# Mutations in a minibinder designed against UPF0178 protein BM613_11130

Target, from Sulfoacidibacillus (possibly one domain of the protein): MRIWVDADACPRGALAIIKEQAMLHGIEITTVSNYNHDLQGSNHLTVDASAQAADMAIVSRMIKGDLVITQDYGLAALALARQGMAISPMGQEFTPQNIDHLLTMRAINAKVRRSSKHAKIRGPSARTREDDLNFQHTLIEVLLRMKSAD

Starting design, a 91-residue minibinder: MSAIENLEIIEEVLDSDEDAEYLRDRYSERFEFFVGQLSSGDYDDDEDLRDDLRFLAAQLMKAEDSPSGPSDEFIEDFREEIEELKEKLSQ

The two are predicted to dock like this:
């Protein structure tokens, strides 16, 4: 079992937490990005800058029970469909239930976006120490489940 | 329109040489159809098929969200998933 990190959009604070917790739990990390990356104690895949290159690299190589770290719920949905797990760097765990809800909401909102090109825009909030603690908490809970999973 | 007919439309979209912006609505319409399939209850007793449909919906979403269109490698993998799903739906 291993942790896949969509590193192109993963904050440095989250990467540090992933490295520390994976080492403590004896779980391998593979980071995937369009740039070379040297995270001690991990593998790295450098991919093209195309929009789907990281997704393709992760989904084609992952196995049941692997964990994917991503902000992109599309990649999270792909990971869950491969019987993996997924969490965001903000500490949200993706489940089949909330993915199905997100897919449904996107389908509903697609008609609105096509008729209104100026749908609501949510500006990103700066990452805080509480965000790091929330992510660490969620990551630890998931890693404990990975180690006890069938 | 049937799930298989919708899959064949996706294949036509993937073969098209139109711009990504032109094709965005085509991907979105197929996405809406398959999310409707997931919501319908028709497949509630086949979790493997539901996983496949969830995967398909995610691929459509990723294709729609590609500013320059999906890569050739993505398209090839997508075609393979479509062919596998068509076989499952024909059984």

The site is mostly helical. On the target, a nonpolar stretch comprising M56, V59, L78, A81, L103 and A107 lies among acidic residues (D55, D72, D100) and basic ones (R82, R106, R113, R114). The binder meets it with helices 2, 3 and 4 and the loop preceding helix 4.

All structures and binding effects here are computed and would still need testing at the bench. Each mutant is made from and compared with the working design, the best so far. Residues belong to the binder unless assigned to the target.

## S39N+D51N

The S39N+D51N mutant is expected to be a stronger binder than the start. On helix 2, S39 only grazes target T104, whereas the longer asparagine hydrogen-bonds to it. Position 51 on helix 3 stays at the fringe of target A81 but sheds its negative charge, and D25 loses contact with target R114. The new hydrogen bond is a plausible source of the gain, though neither mutation is tested alone. Both enter the working design.

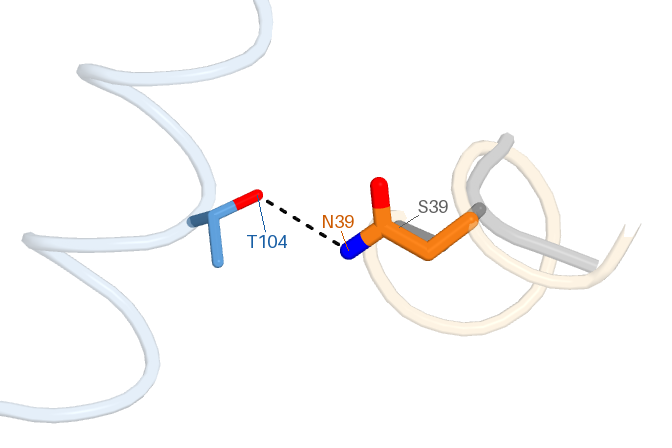
S39N beside target T104, with the old side chain gray, the new one orange and target residues blue. These views use one predicted model apiece and draw its polar contacts as dashes; a bond that most other predictions lack is treated as absent in the text.

## E32Q+L38V

With E32Q+L38V, a much weaker binder is expected. The neutral Q32 on helix 2 rests against target A107 without the salt bridge that E32 makes to target R114. The smaller V38 loses leucine's faint contact with target L103, and R54 stops packing against target D100. Valine also suits helices less well, but this pair cannot apportion the loss. Neither mutation is kept.

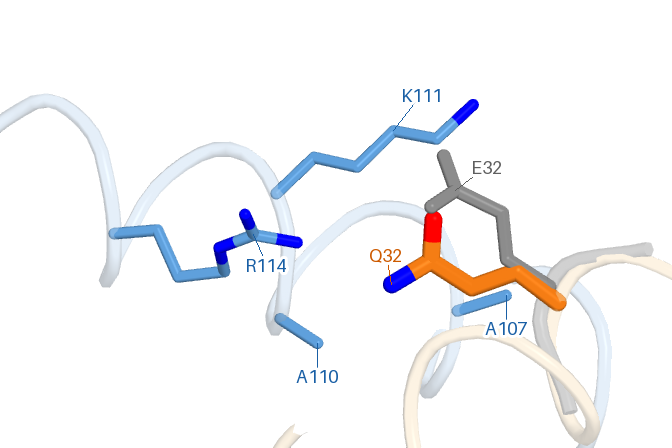
E32Q with target A107, A110, K111 and R114.

## Q59S+P70S

Q59S+P70S is expected to bind about as well as the working design, which stays unchanged. Position 59 on helix 3 only brushes target L78 with either side chain. In the loop, S70 hydrogen-bonds to target Q52, which proline merely skims. The K62 backbone also bonds to that glutamine while S66 lets go, suggesting an exchange of partners with little net benefit.

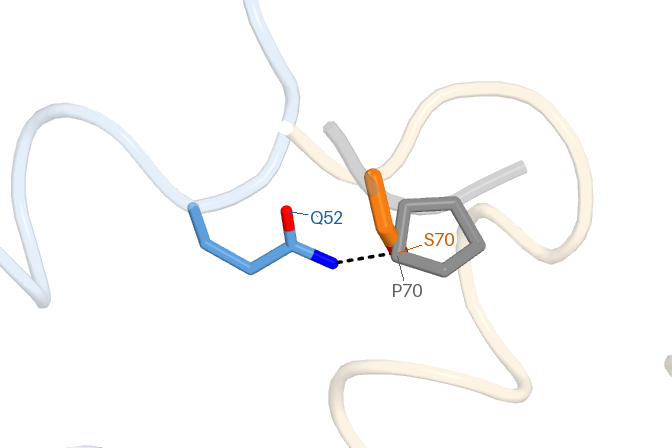
P70S beside target Q52.

## F31Y+K62F

F31Y+K62F is expected to be a far weaker binder and is set aside. On helix 2, Y31 hydrogen-bonds to the backbone of target L103 but lacks phenylalanine's packing against target R106. On helix 3, F62 lies against target D55, G74, L75 and L78, replacing lysine's salt bridges to target D55 and D72. Leaving those acids without a positive partner probably costs more than the ring returns. E64 gains a salt bridge to target R114, while V35, E73 and F74 lose packing.

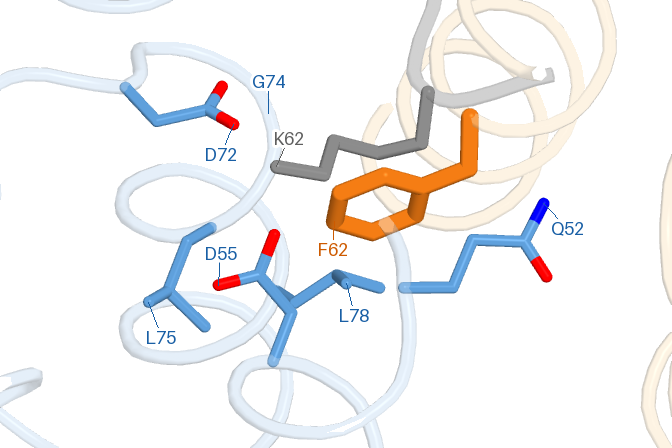
K62F among target D55, D72, G74, L75 and L78.

## N39L+S66W

For N39L+S66W, the expectation is a much weaker binder. L39 on helix 2 and W66 in the loop still touch target T104 and Q52, respectively, but no longer hydrogen-bond to them. Nearby packing is reshuffled, with gains at target I99 and L103 and losses by V35, R54 and F74. Greasy bulk seems a poor substitute for a hydrogen bond at one or both spots, and the mutant is dropped.

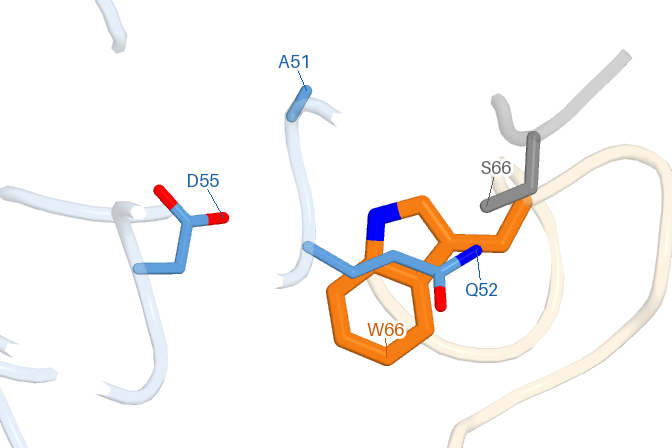
S66W near target A51, Q52 and D55.

## R54Q+A58V

R54Q+A58V is expected to be a far weaker binder and is discarded. No reliable binding arrangement emerges, so only the old helix 3 contacts offer clues. R54 lies against target P96 and forms a salt bridge with target D100, which glutamine cannot reproduce. A58 sits against target L78, where a branched valine may not fit.

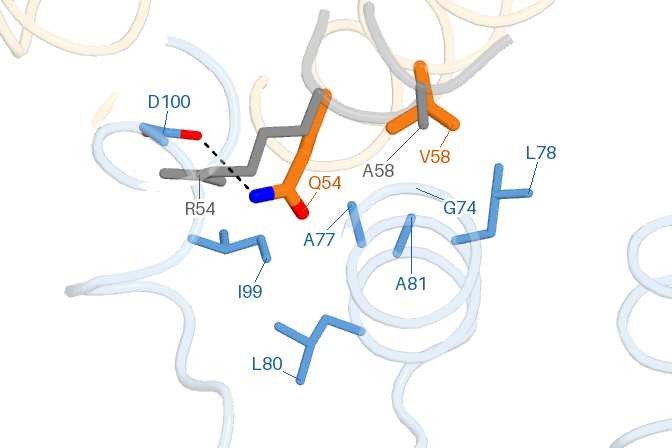
A58V and R54Q with target residues including L78, A81 and D100.

## K62F+E73L

Combining K62F with E73L is expected to give a much weaker binder, so the working design stands. F62 again trades the salt bridges to target D55 and D72 for nonpolar packing. On helix 4, L73 fails to maintain glutamate's contact with target M56, and F55 separates from target R82. A similar outcome with a different partner mutation strengthens the suspicion against K62F.

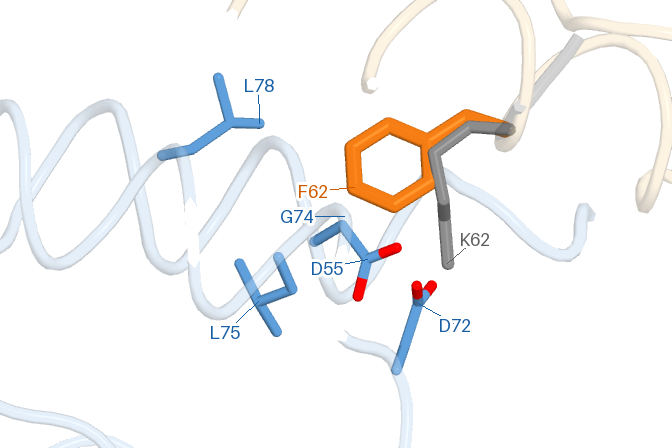
K62F with target D55, D72, G74, L75 and L78.

## L38F+E64V

L38F+E64V is also expected to be a far weaker binder and is not retained. Valine removes the helix 3 salt bridges to target R106 and R113 and finds no lasting contact. The binder shifts, bringing F38 against target M56, while R50 loses its salt bridge to target D100 and F31 and R54 lose packing. Lost charge pairing, added bulk or both may displace it.

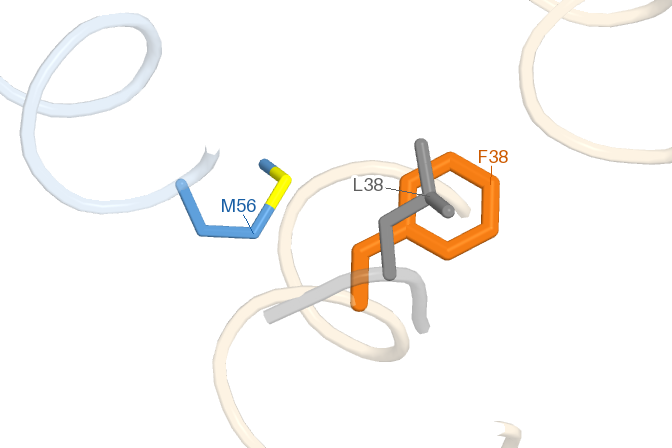
L38F near target M56, with the old binder superimposed on the new pose.

## R54M+K62L

The R54M+K62L mutant is expected to be a much weaker binder and is left behind. Its position on the target is too uncertain to assign contacts. Both replacements keep some hydrocarbon length but remove positive charge from helix 3, so the likely cost is the pairing with target D100, D55 and D72.

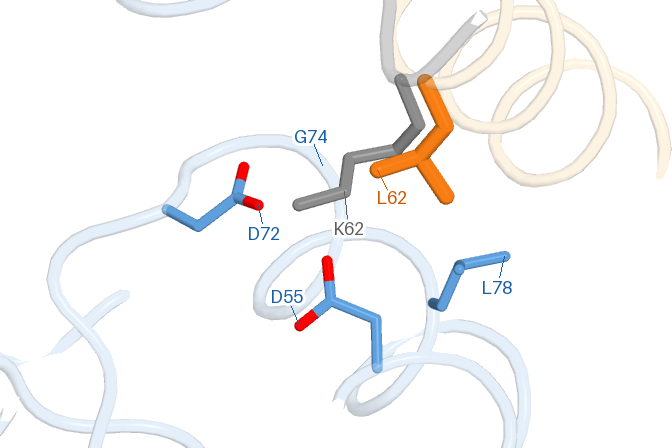
K62L with target D55, D72, G74 and L78.

## R54W+F55Y

From R54W+F55Y, a far weaker binder is expected, again without a dependable model of the complex. Tryptophan cannot form a salt bridge with target D100. F55 normally nestles among target V59, L78, A81 and R82, a largely nonpolar patch that may not welcome tyrosine's hydroxyl. Neither mutation goes forward.

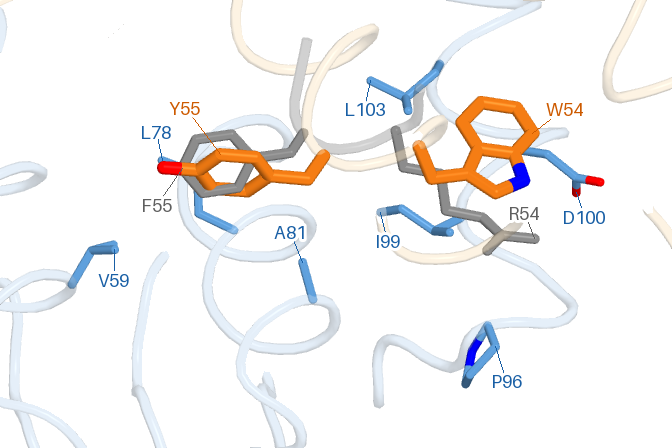
R54W and F55Y with target residues including V59, L78, A81 and D100.

## K62I+S66V

K62I+S66V is expected to be a much weaker binder, leaving the working design as it is. I62 contacts target Q52 and L78 instead of pairing with the aspartates, and V66 touches target Q52 without serine's hydrogen bond. R54 and E73 also lose packing. Here too, nonpolar contact appears unable to replace polar pairing.

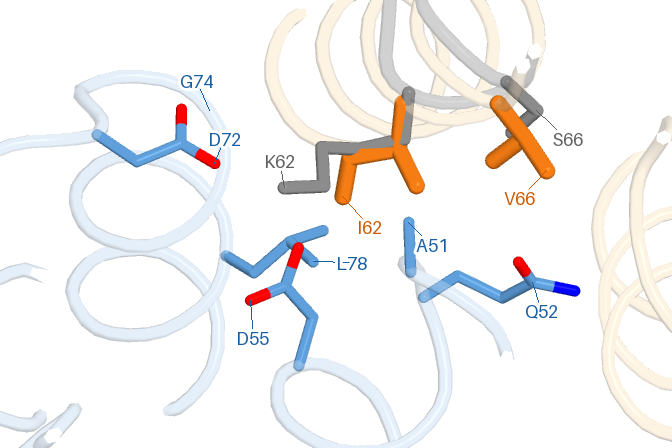
K62I and S66V with target residues including Q52, D55, D72 and L78.

## R50H+M61G

With R50H+M61G on helix 3, the binder is expected to be far weaker, and both mutations are rejected. H50 reduces a salt bridge with target D100 to a hydrogen bond. G61 bonds to target R106 through its backbone but lacks methionine's packing against target Y73 and R106, and may loosen the helix. L38 and N39 gain contact with target D100, yet E64 loses its salt bridge to target R106.

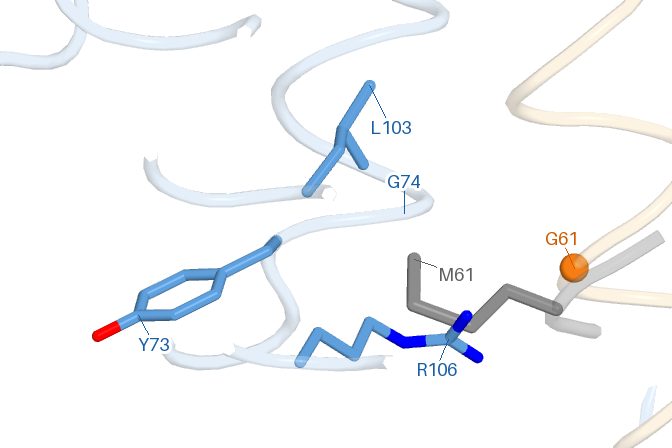
M61G with target Y73, G74, L103 and R106.

## E32Q+Q59M

E32Q+Q59M is expected to be a stronger binder and becomes the working design. Q32 again gives up the salt bridge to target R114 and rests on target A107. Whereas Q59 hardly reaches target L78, the flexible, nonpolar M59 packs against both it and target M56, although E73 loses contact with the latter. This packing plausibly explains the gain. The result also shows that E32Q can be tolerated, pointing to L38V, alone or in combination, as the earlier liability.

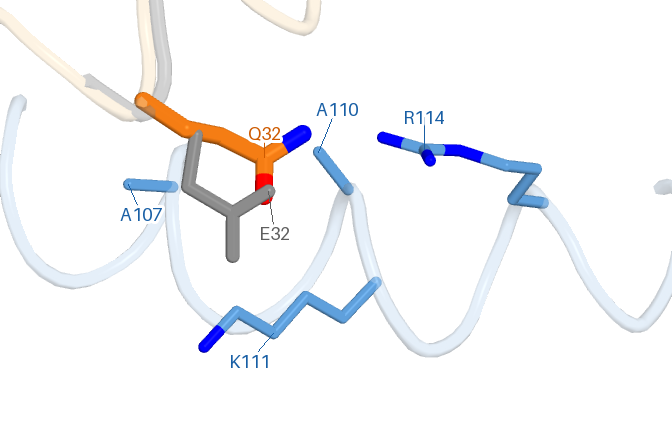
E32Q alongside target A107, A110, K111 and R114.

## R54D+E64P

R54D+E64P is expected to be a much weaker binder and is not adopted. No trustworthy pose is found. Aspartate would put a negative charge near target D100, while proline removes the salt bridges to target R106 and R113 and may distort helix 3.

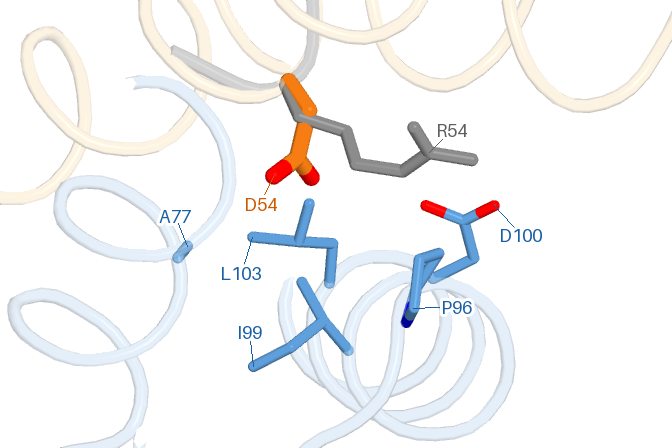
R54D near target P96 and D100, with the mutant superimposed on the earlier design's pose.

## A58Q+M61I

For A58Q+M61I, a far weaker binder is expected, and the working design remains. Q58 gives up alanine's contact with target L78, instead touching target D72 and hydrogen-bonding to the backbone of target Y73. I61 keeps methionine's partners, target Y73 and R106. The binder shifts, costing R54 its packing on target P96 and D100 and F55 its contact with target A81. As with valine, position 58 may lack room for a larger residue.

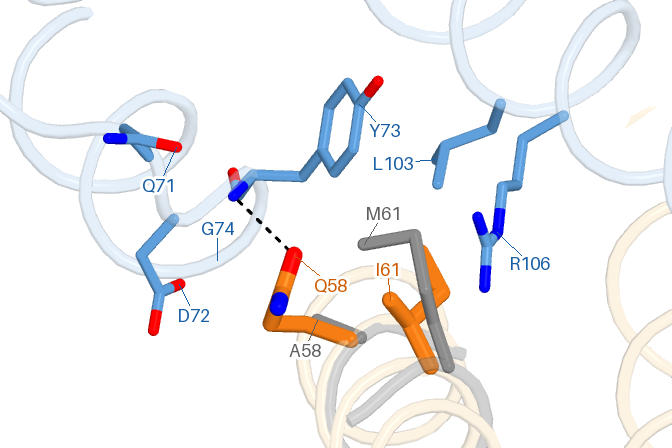
A58Q and M61I near target D72, Y73 and R106, with the old binder superimposed on the new pose.

## L38F+F55L

L38F+F55L is expected to be a weaker binder and is passed over. F38 now leans on target D100. The smaller L55 keeps target L78 and A81 but no longer reaches target V59 or R82. A58 and M59 lose contact with target L78, and E64 its salt bridge to target R113. Despite new contacts by Q32, R54 and E73, the nonpolar patch seems less well filled.

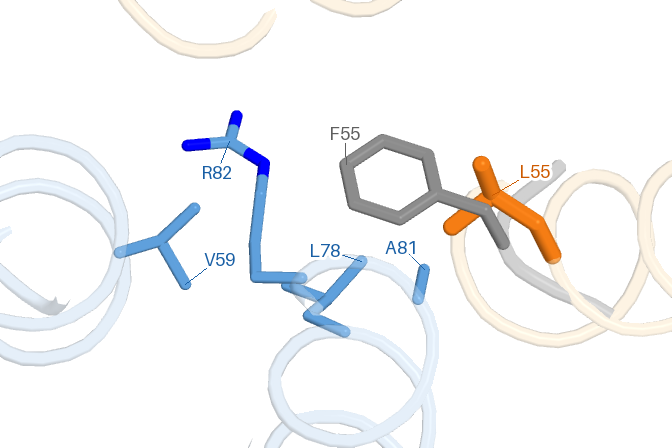
F55L among target V59, L78, A81 and R82.

## F31V+K62P

The F31V+K62P mutant is expected to be a much weaker binder and is not kept. Its placement is unresolved. Valine probably cannot span target L103, R106 and A107 as F31 does, and proline both removes the charge facing target D55 and D72 and threatens helix 3.

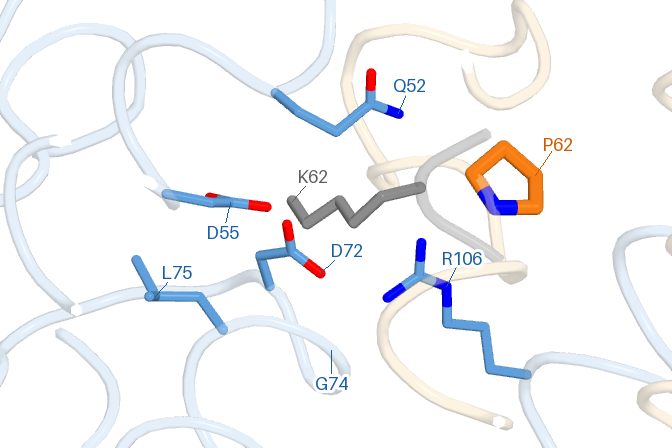
K62P with target residues including D55, D72 and G74.

## The final design

The best design carries E32Q+S39N+D51N+Q59M. It is expected to be a stronger binder than the start, and its interface is predicted with confidence.

Final sequence: MSAIENLEIIEEVLDSDEDAEYLRDRYSERFQFFVGQLNSGDYDDDEDLRNDLRFLAAMLMKAEDSPSGPSDEFIEDFREEIEELKEKLSQ

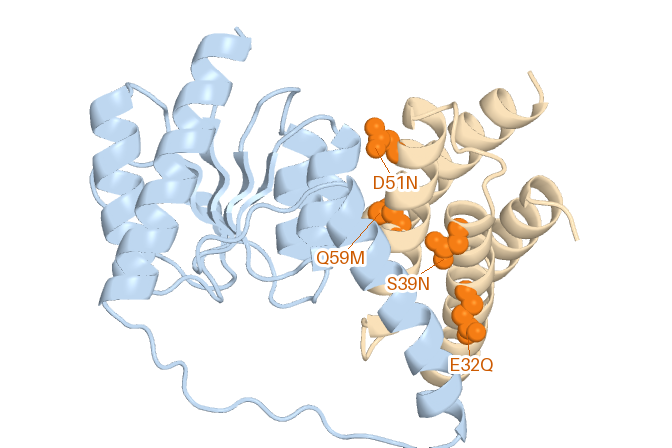
The whole final complex, with the target pale blue, the binder pale orange and side chains that differ from the start as orange spheres.

## What the predictions favor

Because mutations come in pairs, individual preferences are inferences. The predictions favor a helix 3 that matches the target's charges: arginine at 50 and 54 for target D100, lysine at 62 for target D55 and D72, and glutamate at 64 for target R106 and R113. Every mutant altering one of these is expected to be a much weaker binder.

Among those charges, the models favor fitted nonpolar side chains: F55 over target V59, L78 and A81, a small A58 against target L78, M59 across target M56 and L78, and M61 against target Y73. On helix 2, F31 and V35 cover target L103 and A107. Small polar residues suit the edges, with N39 bonding to target T104 and S66 to target Q52, while the salt bridge from position 32 appears dispensable.

The changes to avoid are trading the helix 3 salt bridges for hydrophobic contact, enlarging A58, shrinking F31 or F55, replacing L38 with valine or phenylalanine, and putting proline or glycine into helix 3.